# Reshaping a nanobody against a HIT domain-containing protein

An aspartate flanked by two arginines sits on a helix near the C-terminus of our target, a HIT domain-containing protein. That helix, together with a strand and loop from the N-terminus, forms the site our nanobody faces.

Target: MEYNKLKIKVFDNWDLFLHENQYPFLGRSYAWARREDARTALDMSRSERDELFEEVIPKWESAIKKLFSNDLSNICSLGNTTTHLHWHLIPRYNNPRSFFGIDFADPNPKGNYSPYPKKDLDESLLFDIRDRINELLS

Starting nanobody: QVQLQESGGGLVQPGGSLRLSCAASGTILSDYTTGWYRQAPGKERELVASISSRGRIIYAESVEGRFTISRDNVKNTLYLQMNSLKPEDTAMYYCRDMVYDSWGQGTQVTVSS

Predicted starting complex, target first:
């Protein structure tokens, strides 16, 4: 799947994407810095920091809460594999959520999100999730 | 670069019909959620109807049952069929790409009363 097709919304400094590995964290997304030389969280400009934490993340979290009633969001910048600055936005769930007949069950709701079982999902399901989030951000 | 061009507006009597068109270039309308918005003088721009990549449709309550949004994927064109028009439908109508926040220039609909 091309990552461009999972773009939820473009902001001034960030592109918000739906993560292709939705299982088991329904609504899992990431914010990708638009500045080509962006590398670490410590190098963010004031504009980047303010937009991310005052607009992008709050709007995303509000949409996820409305759609899926998540209990918590993990928000982190790691970068070990992909060095371009990005923030993981991982909804966490104390109890399973059913969507399109699939039970999304957080395997360790009181601990780290990793490791987790993987399940490939249909492209149409991913597009539906992406579009539902976009509608609530617009 | 995304470009959206609305057409089909005009002056119409109450109870009449119009069909708006939005031709798109620089994007594929069927890949994303797109929609129609309107703005009456002195009011904020409001959603009229949207259609998702998979064809899921949302209407504003004020237009449901009277307006129909559709998309022609071959022509890359978004449509709004407006029936049973009322004076309160008078507004500038805009087509919007909701991912990139691209807007057309608008087309005026005036329902005479």
């Amino acid at each position: 799947m091309e990552y461009n097709k999972l773009k939820i919304k473009v902001f001034d400094n960030w592109d918000l994407f739906l993560h292709e590995n939705q299982y088991p964290f329904l609504g899992r997304s990431y914010a990708w810095a638009r500045r080509e030389d962006a590398r670490t969280a410590l190098d963010m400009s004031r504009s980047e920091r303010d937009e991310l934490f005052e607009e992008v993340i709050p709007k995303w979290e509000s949409a996820i809460k409305k759609l899926f009633s998540n209990d918590l969001s993990n928000i982190c910048s790691l970068g070990n594999t992909t060095t371009h600055l990005h923030w993981h936005l991982i909804p966490r769930y104390n109890n399973p959520r059913s969507f399109f007949g699939i039970d999304f069950a957080d395997p360790n709701p009181k601990g780290n999100y990793s490791p987790y079982p993987k399940k490939d999902l249909d492209e149409s399901l991913l597009f539906d999730i992406r579009d539902r989030i976009n509608e609530l951000l617009s | 670069q995304v470009q959206l061009q609305e057409s089909g507006g005009g002056l119409v009597q109450p109870g009449g019909s119009l069909r708006l068109s939005c031709a798109a270039s620089g994007t594929i309308l069927s890949d994303y959620t797109t929609g129609w918005y309107r703005q009456a003088p002195g009011k904020e721009r409001e959603l009229v109807a949207s259609i998702s990549s998979r064809g899921r449709i949302i209407y504003a309550e004020s237009v449901e049952g009277r307006f129909t949004i559709s998309r022609d994927n071959v022509k890359n064109t978004l449509y709004l069929q407006m029936n049973s028009l009322k004076p309160e439908d008078t507004a500038m109508y805009y087509c919007r790409d909701m991912v990139y926040d691209s807007w057309g220039q608008g087309t005026q609909v005036t329902v005479s009363s």

Residues are numbered sequentially along each chain, rather than by an antibody scheme. Every structure and change in binding here is a computed prediction, not an observation. Each round alters the best design so far, called the template.

## Round 1: Y32F and M98K

The binder's Tyr32, in CDR1, hydrogen-bonds to the backbone of target Asn4, while the backbone of Met98, in CDR3, bonds to target Lys9 and Asn134. What do Y32F and M98K achieve together?

Predicted affinity hardly moves, so the template stands. Phe32 lies against target Tyr3, Lys5 and Arg130, and Lys98 adds hydrogen bonds to the backbone of target Asn134 and Leu137. Gains and losses may cancel, since two CDR2 arginines each give up a contact.

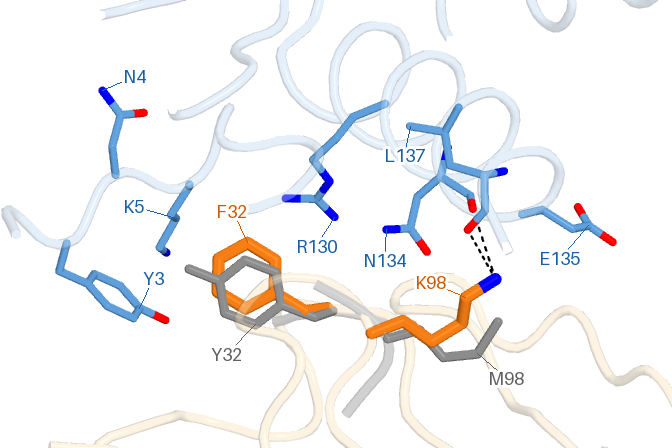
M98K and Y32F near target Tyr3, Arg130 and Asn134, with old side chains gray, new ones orange and target residues blue. Here and below, any dashes link polar atoms that lie close in one sampled model; the text goes by what most predictions agree on, which may be fewer bonds.

## Round 2: Y32F and T33V

The binder's Thr33 only grazes target Asp131, Asn134 and Glu135. What if T33V accompanies Y32F, which again removes the bond to target Asn4?

Predicted affinity rises sharply, and both substitutions enter the template. Phe32 rests on target Arg130, and Val33 settles against all three helix residues. Valine replaces threonine's hydroxyl with a methyl, probably making it cheaper to bury. Since Y32F brought no gain with its previous partner, T33V is the likelier cause, though it is not tested alone.

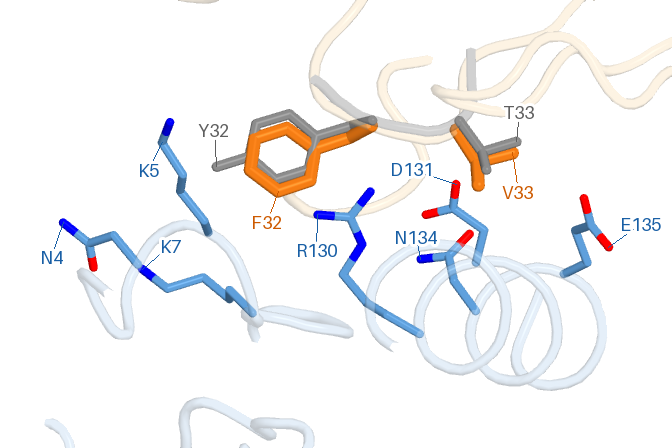
Y32F and T33V beside target Arg130, Asp131, Asn134 and Glu135.

## Round 3: S53D and D101P

In CDR2, Ser53 hydrogen-bonds to target Arg130 and Asp131; in CDR3, Asp101 forms a salt bridge with target Lys9. How does the interface take S53D and D101P?

The variant is a far poorer predicted binder and is set aside. It cannot be placed reliably on the target. Plausibly Asp53 repels target Asp131, while proline removes the salt bridge and constrains the loop.

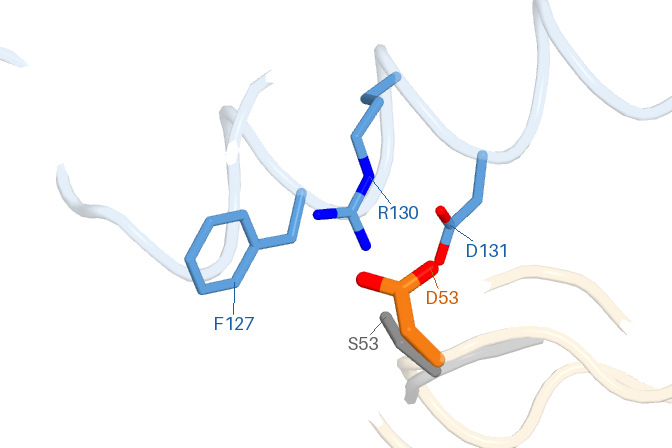
S53D overlaid on the template's pose, near target Phe127, Arg130 and Asp131.

## Round 4: F32Y and V33A

The binder's Phe32 leans on target Arg130, and Val33 on target Asp131, Asn134 and Glu135. Where do F32Y and V33A lead?

Predicted affinity falls steeply, and neither is kept. Tyr32 finds no lasting contact, and Ala33 merely brushes target Asn134. Alanine seems too short to fill valine's space, although the tyrosine may share the blame.

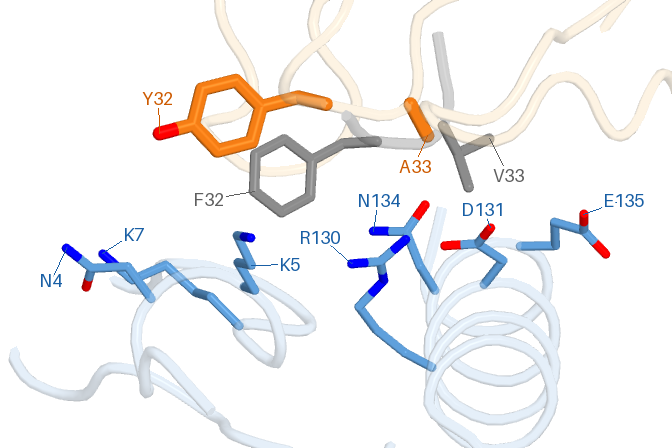
F32Y and V33A with target Arg130, Asp131, Asn134 and Glu135.

## Round 5: S52N and V99L

The binder's Ser52 touches target Asp131. Its Val99 sits against target Lys7 and Ile8 and pairs backbone to backbone with target Val10. What comes of enlarging both through S52N and V99L?

The pair is predicted to be very harmful and is dropped. Asn52 still touches Asp131, and Leu99 reaches more of the target strand, while binder Ile58 loses target Glu135. These contacts do not readily explain so large a fall.

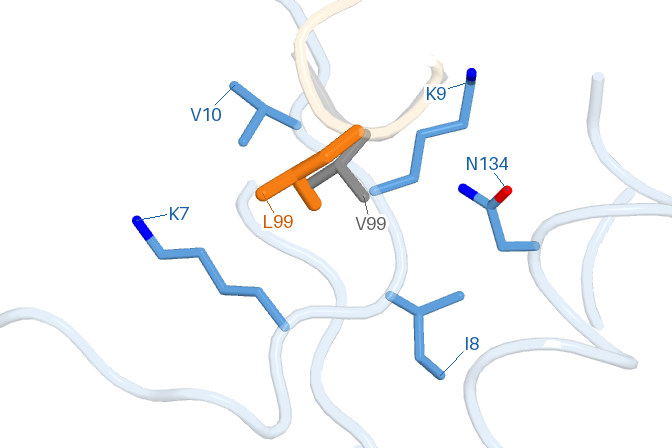
V99L along target Lys7, Ile8, Lys9 and Val10.

## Round 6: F32Y and Y100V

The binder's Tyr100 hydrogen-bonds to target Lys7 and lies against both it and Val10. What happens when Y100V joins F32Y, at the ring facing target Arg130?

Together they are predicted to be harmless but no help, leaving the template unchanged. Tyr32 holds on to Arg130, and Val100 retains only target Val10. Tyrosine is tolerable at 32 here, which points toward alanine as the main problem in round 4.

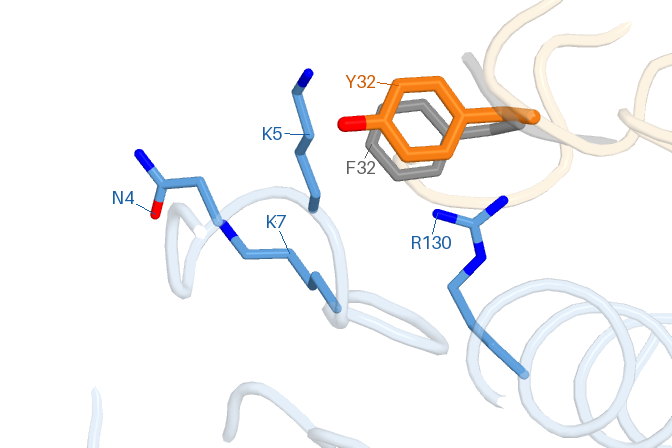
F32Y among target Asn4, Lys5, Lys7 and Arg130.

## Round 7: S53N and V99T

Recall that binder Ser53 bonds to target Arg130 and Asp131, and binder Val99 follows the strand from Lys7 to Val10. What should we expect from S53N and V99T?

This is a better predicted binder, and it becomes the template. Asn53 trades serine's side-chain bonds for contact with target Phe127, keeping its backbone bond to Asp131. Thr99 preserves the pairing with target Val10 and adds a hydrogen bond to the backbone of Ile8. A hydroxyl on a valine-like shape may suit a strand edge, but either substitution could supply the gain.

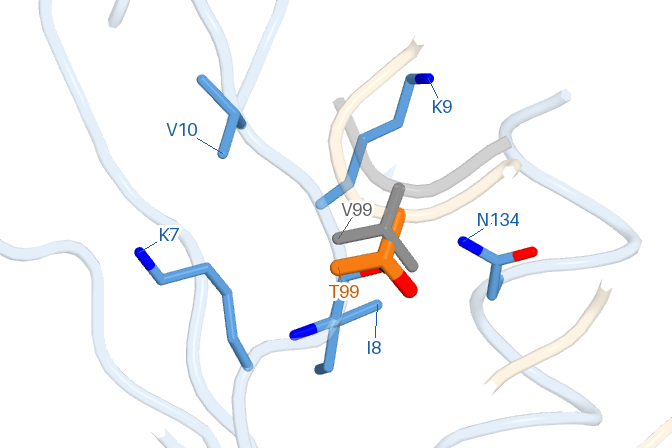
V99T beside target Lys7, Ile8 and Val10.

## Round 8: T99S and Y100W

Binder Thr99 now bonds to target Ile8 and Val10, and its neighbour Tyr100 covers target Lys7 and Val10. How do T99S and Y100W fare?

Predicted affinity falls a long way, and the template stays. No trustworthy bound structure emerges. Serine lacks the branching that favors an extended backbone, and tryptophan may be too bulky, but we cannot separate the two.

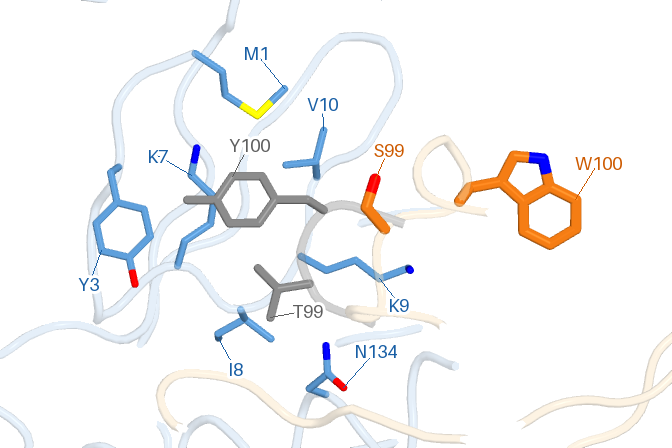
T99S and Y100W superimposed on the template's pose, near target Tyr3, Lys7, Ile8 and Val10.

## Round 9: L29V and M98K

The binder's Leu29 has no persistent target contact, and Met98 now offers just a backbone bond to target Asn134. Do L29V and M98K make a difference?

They are predicted to be helpful, and both are carried forward. Val29 stays off the target, while Lys98 bonds to the backbone of target Asn134, Glu135 and Leu137. Lysine suits the exposed carbonyls at a helix's C-terminal end. Binder Tyr100 also shifts from target Val10 toward Tyr3 and Asn4. Because M98K gave no net gain in round 1, its value may depend on its surroundings, or Val29 may help indirectly.

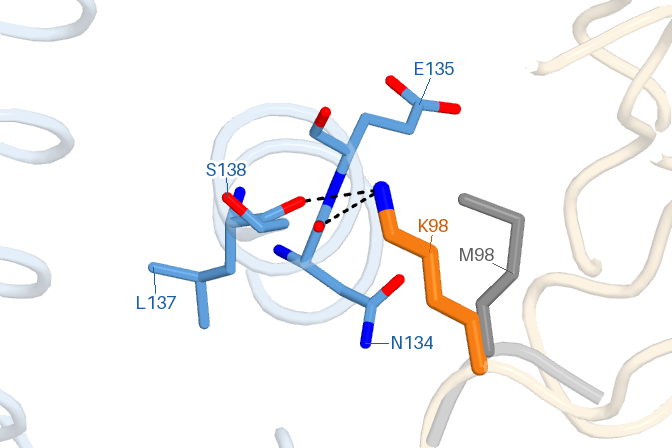
M98K with target Asn134, Glu135, Leu137 and Ser138.

## Round 10: N53H and T99W

Binder Asn53 meets target Phe127 and Asp131, and Thr99 meets target Lys7, Ile8 and Val10. What do rings do here, through N53H and T99W?

They yield a much poorer predicted binder, which is discarded. With no dependable complex to inspect, we can only suspect crowding, especially from tryptophan where two backbones must approach closely.

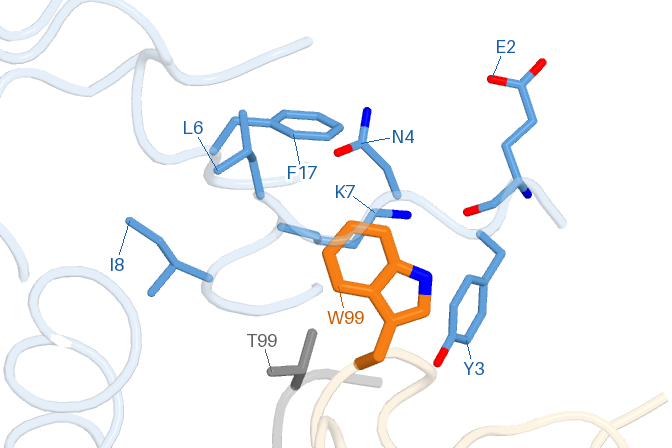
T99W laid onto the template's pose, near target Tyr3, Leu6, Lys7, Ile8 and Phe17.

## Round 11: I28L and F32N

The binder's Ile28 skims target Tyr3, while Phe32 now nestles against target Tyr3, Lys5 and Arg130. What follows from I28L and F32N?

Predicted affinity falls, so the template is retained. Leu28 makes no steady contact, Asn32 scarcely reaches Arg130, and binder Asp31 loses its bonds to target Tyr3 and Lys5. The ring probably supplies packing that a small amide cannot.

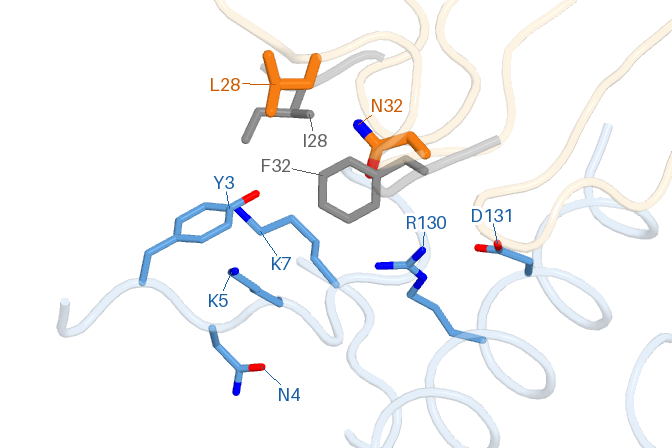
F32N and I28L near target Tyr3, Lys5 and Arg130.

## Round 12: G26L and R96G

Binder Gly26 lightly touches target Tyr3. Binder Arg96 bonds to the backbone of target Ser138 but sits near the like charge of Lys9. Which way do G26L and R96G tip the balance?

They are predicted to be severely harmful and are not adopted. The binding geometry becomes uncertain. Removing one glycine and introducing another may disturb the nanobody's own loop shapes.

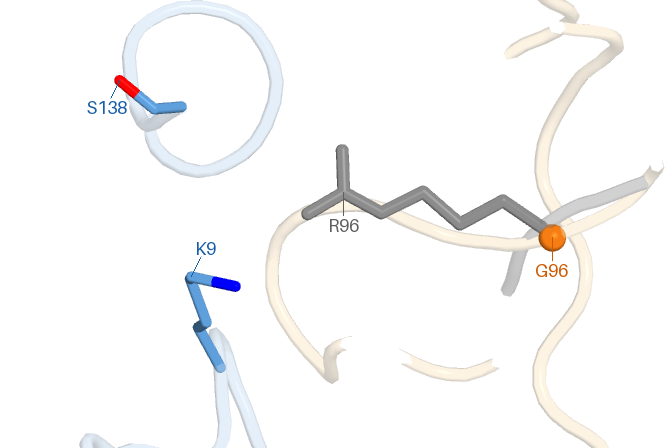
R96G overlaid on the template's pose, with target Lys9 and Ser138.

## Round 13: V33T and Y100T

Binder Val33 sits on target Asp131, Asn134 and Glu135. Binder Tyr100 contacts target Tyr3 and Lys7 and bonds to the backbone of Glu2 and Asn4. What about V33T with Y100T?

Predicted affinity falls heavily, and the template holds. No convincing docked arrangement is found. Threonine at 33 partly reverses round 2, making it the stronger suspect, though losing the tyrosine could cost more now than in round 6.

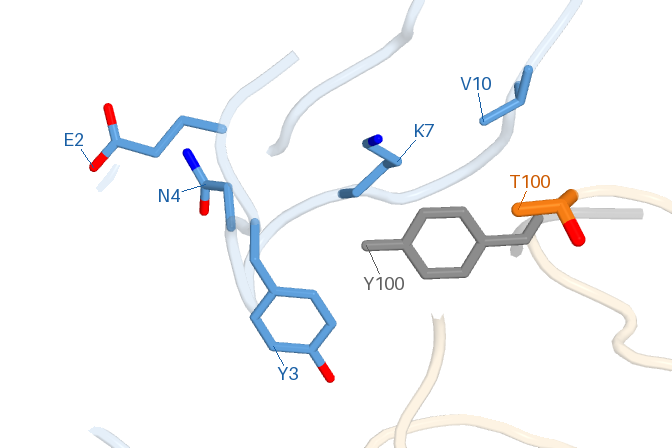
Y100T near target Glu2, Tyr3, Asn4 and Lys7.

## Round 14: R54N and R96T

The binder's Arg54 lies on target Phe100 and Asp128, and its Arg96 still bonds to target Ser138 near Lys9. What is the effect of removing both charges with R54N and R96T?

Predicted affinity stays about level, and the template is not replaced. Asn54 hydrogen-bonds to target Asp128, Thr96 has no stable partner, and binder Lys98 loses some helix contacts. Neither arginine seems essential, suggesting that round 12 reflects Leu26 or glycine specifically at 96.

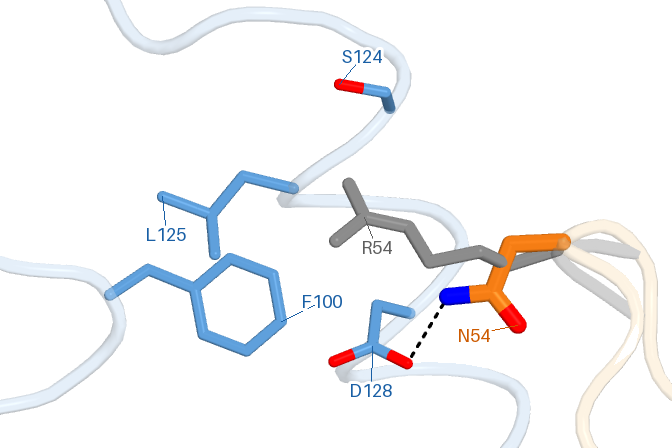
R54N beside target Phe100, Ser124, Leu125 and Asp128.

## Round 15: D31E and V33D

Binder Asp31 bonds to target Tyr3 and Arg130 and forms a salt bridge with Lys5; binder Val33 covers target Asp131, Asn134 and Glu135. How are D31E and V33D received?

The result is a far poorer predicted binder, and it is rejected. Its placement is unresolved, but Asp33 would face two target carboxylates, so repulsion is likely. The longer Glu31 may contribute too.

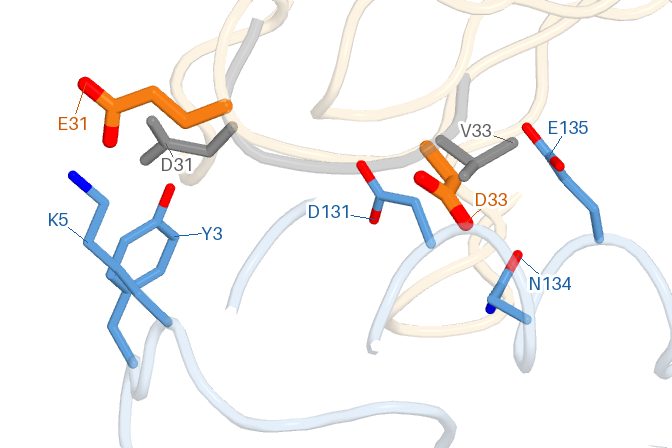
D31E and V33D superimposed on the template's pose, near target Tyr3, Lys5, Asp131 and Glu135.

## What this target wants

The best design is the template from round 9, a far better predicted binder than the start, with a confidently modelled interface. It carries L29V, Y32F, T33V, S53N, M98K and V99T.

Final nanobody: QVQLQESGGGLVQPGGSLRLSCAASGTIVSDFVTGWYRQAPGKERELVASISNRGRIIYAESVEGRFTISRDNVKNTLYLQMNSLKPEDTAMYYCRDKTYDSWGQGTQVTVSS

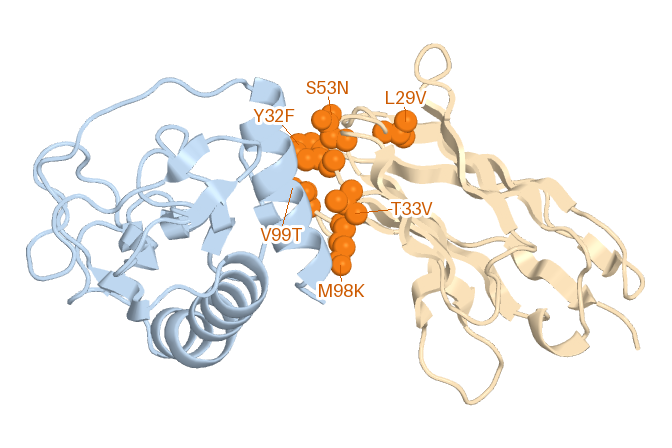
The final complex, with the target pale blue, the binder pale orange and side chains that differ from the start as orange spheres.

Since substitutions come in pairs, single-position preferences remain inferences. In CDR1, the predictions favor a compact hydrophobic valine at 33 against the target helix and an aromatic ring at 32 against target Arg130, with Asp31 reaching target Lys5. In CDR2, they favor a small, neutral, polar residue at 53. In CDR3, they favor a beta-branched residue at 99, preferably threonine, along the target strand, and in this setting lysine at 98 by the helix end. Binder Asp101 keeps its salt bridge with target Lys9, while binder positions 54, 96 and 100 accept some change.

The predictions disfavor designs that bring acids toward target Asp131, shrink binder residue 33 or make it polar, add bulk at 99, or alter glycines and prolines around the loops.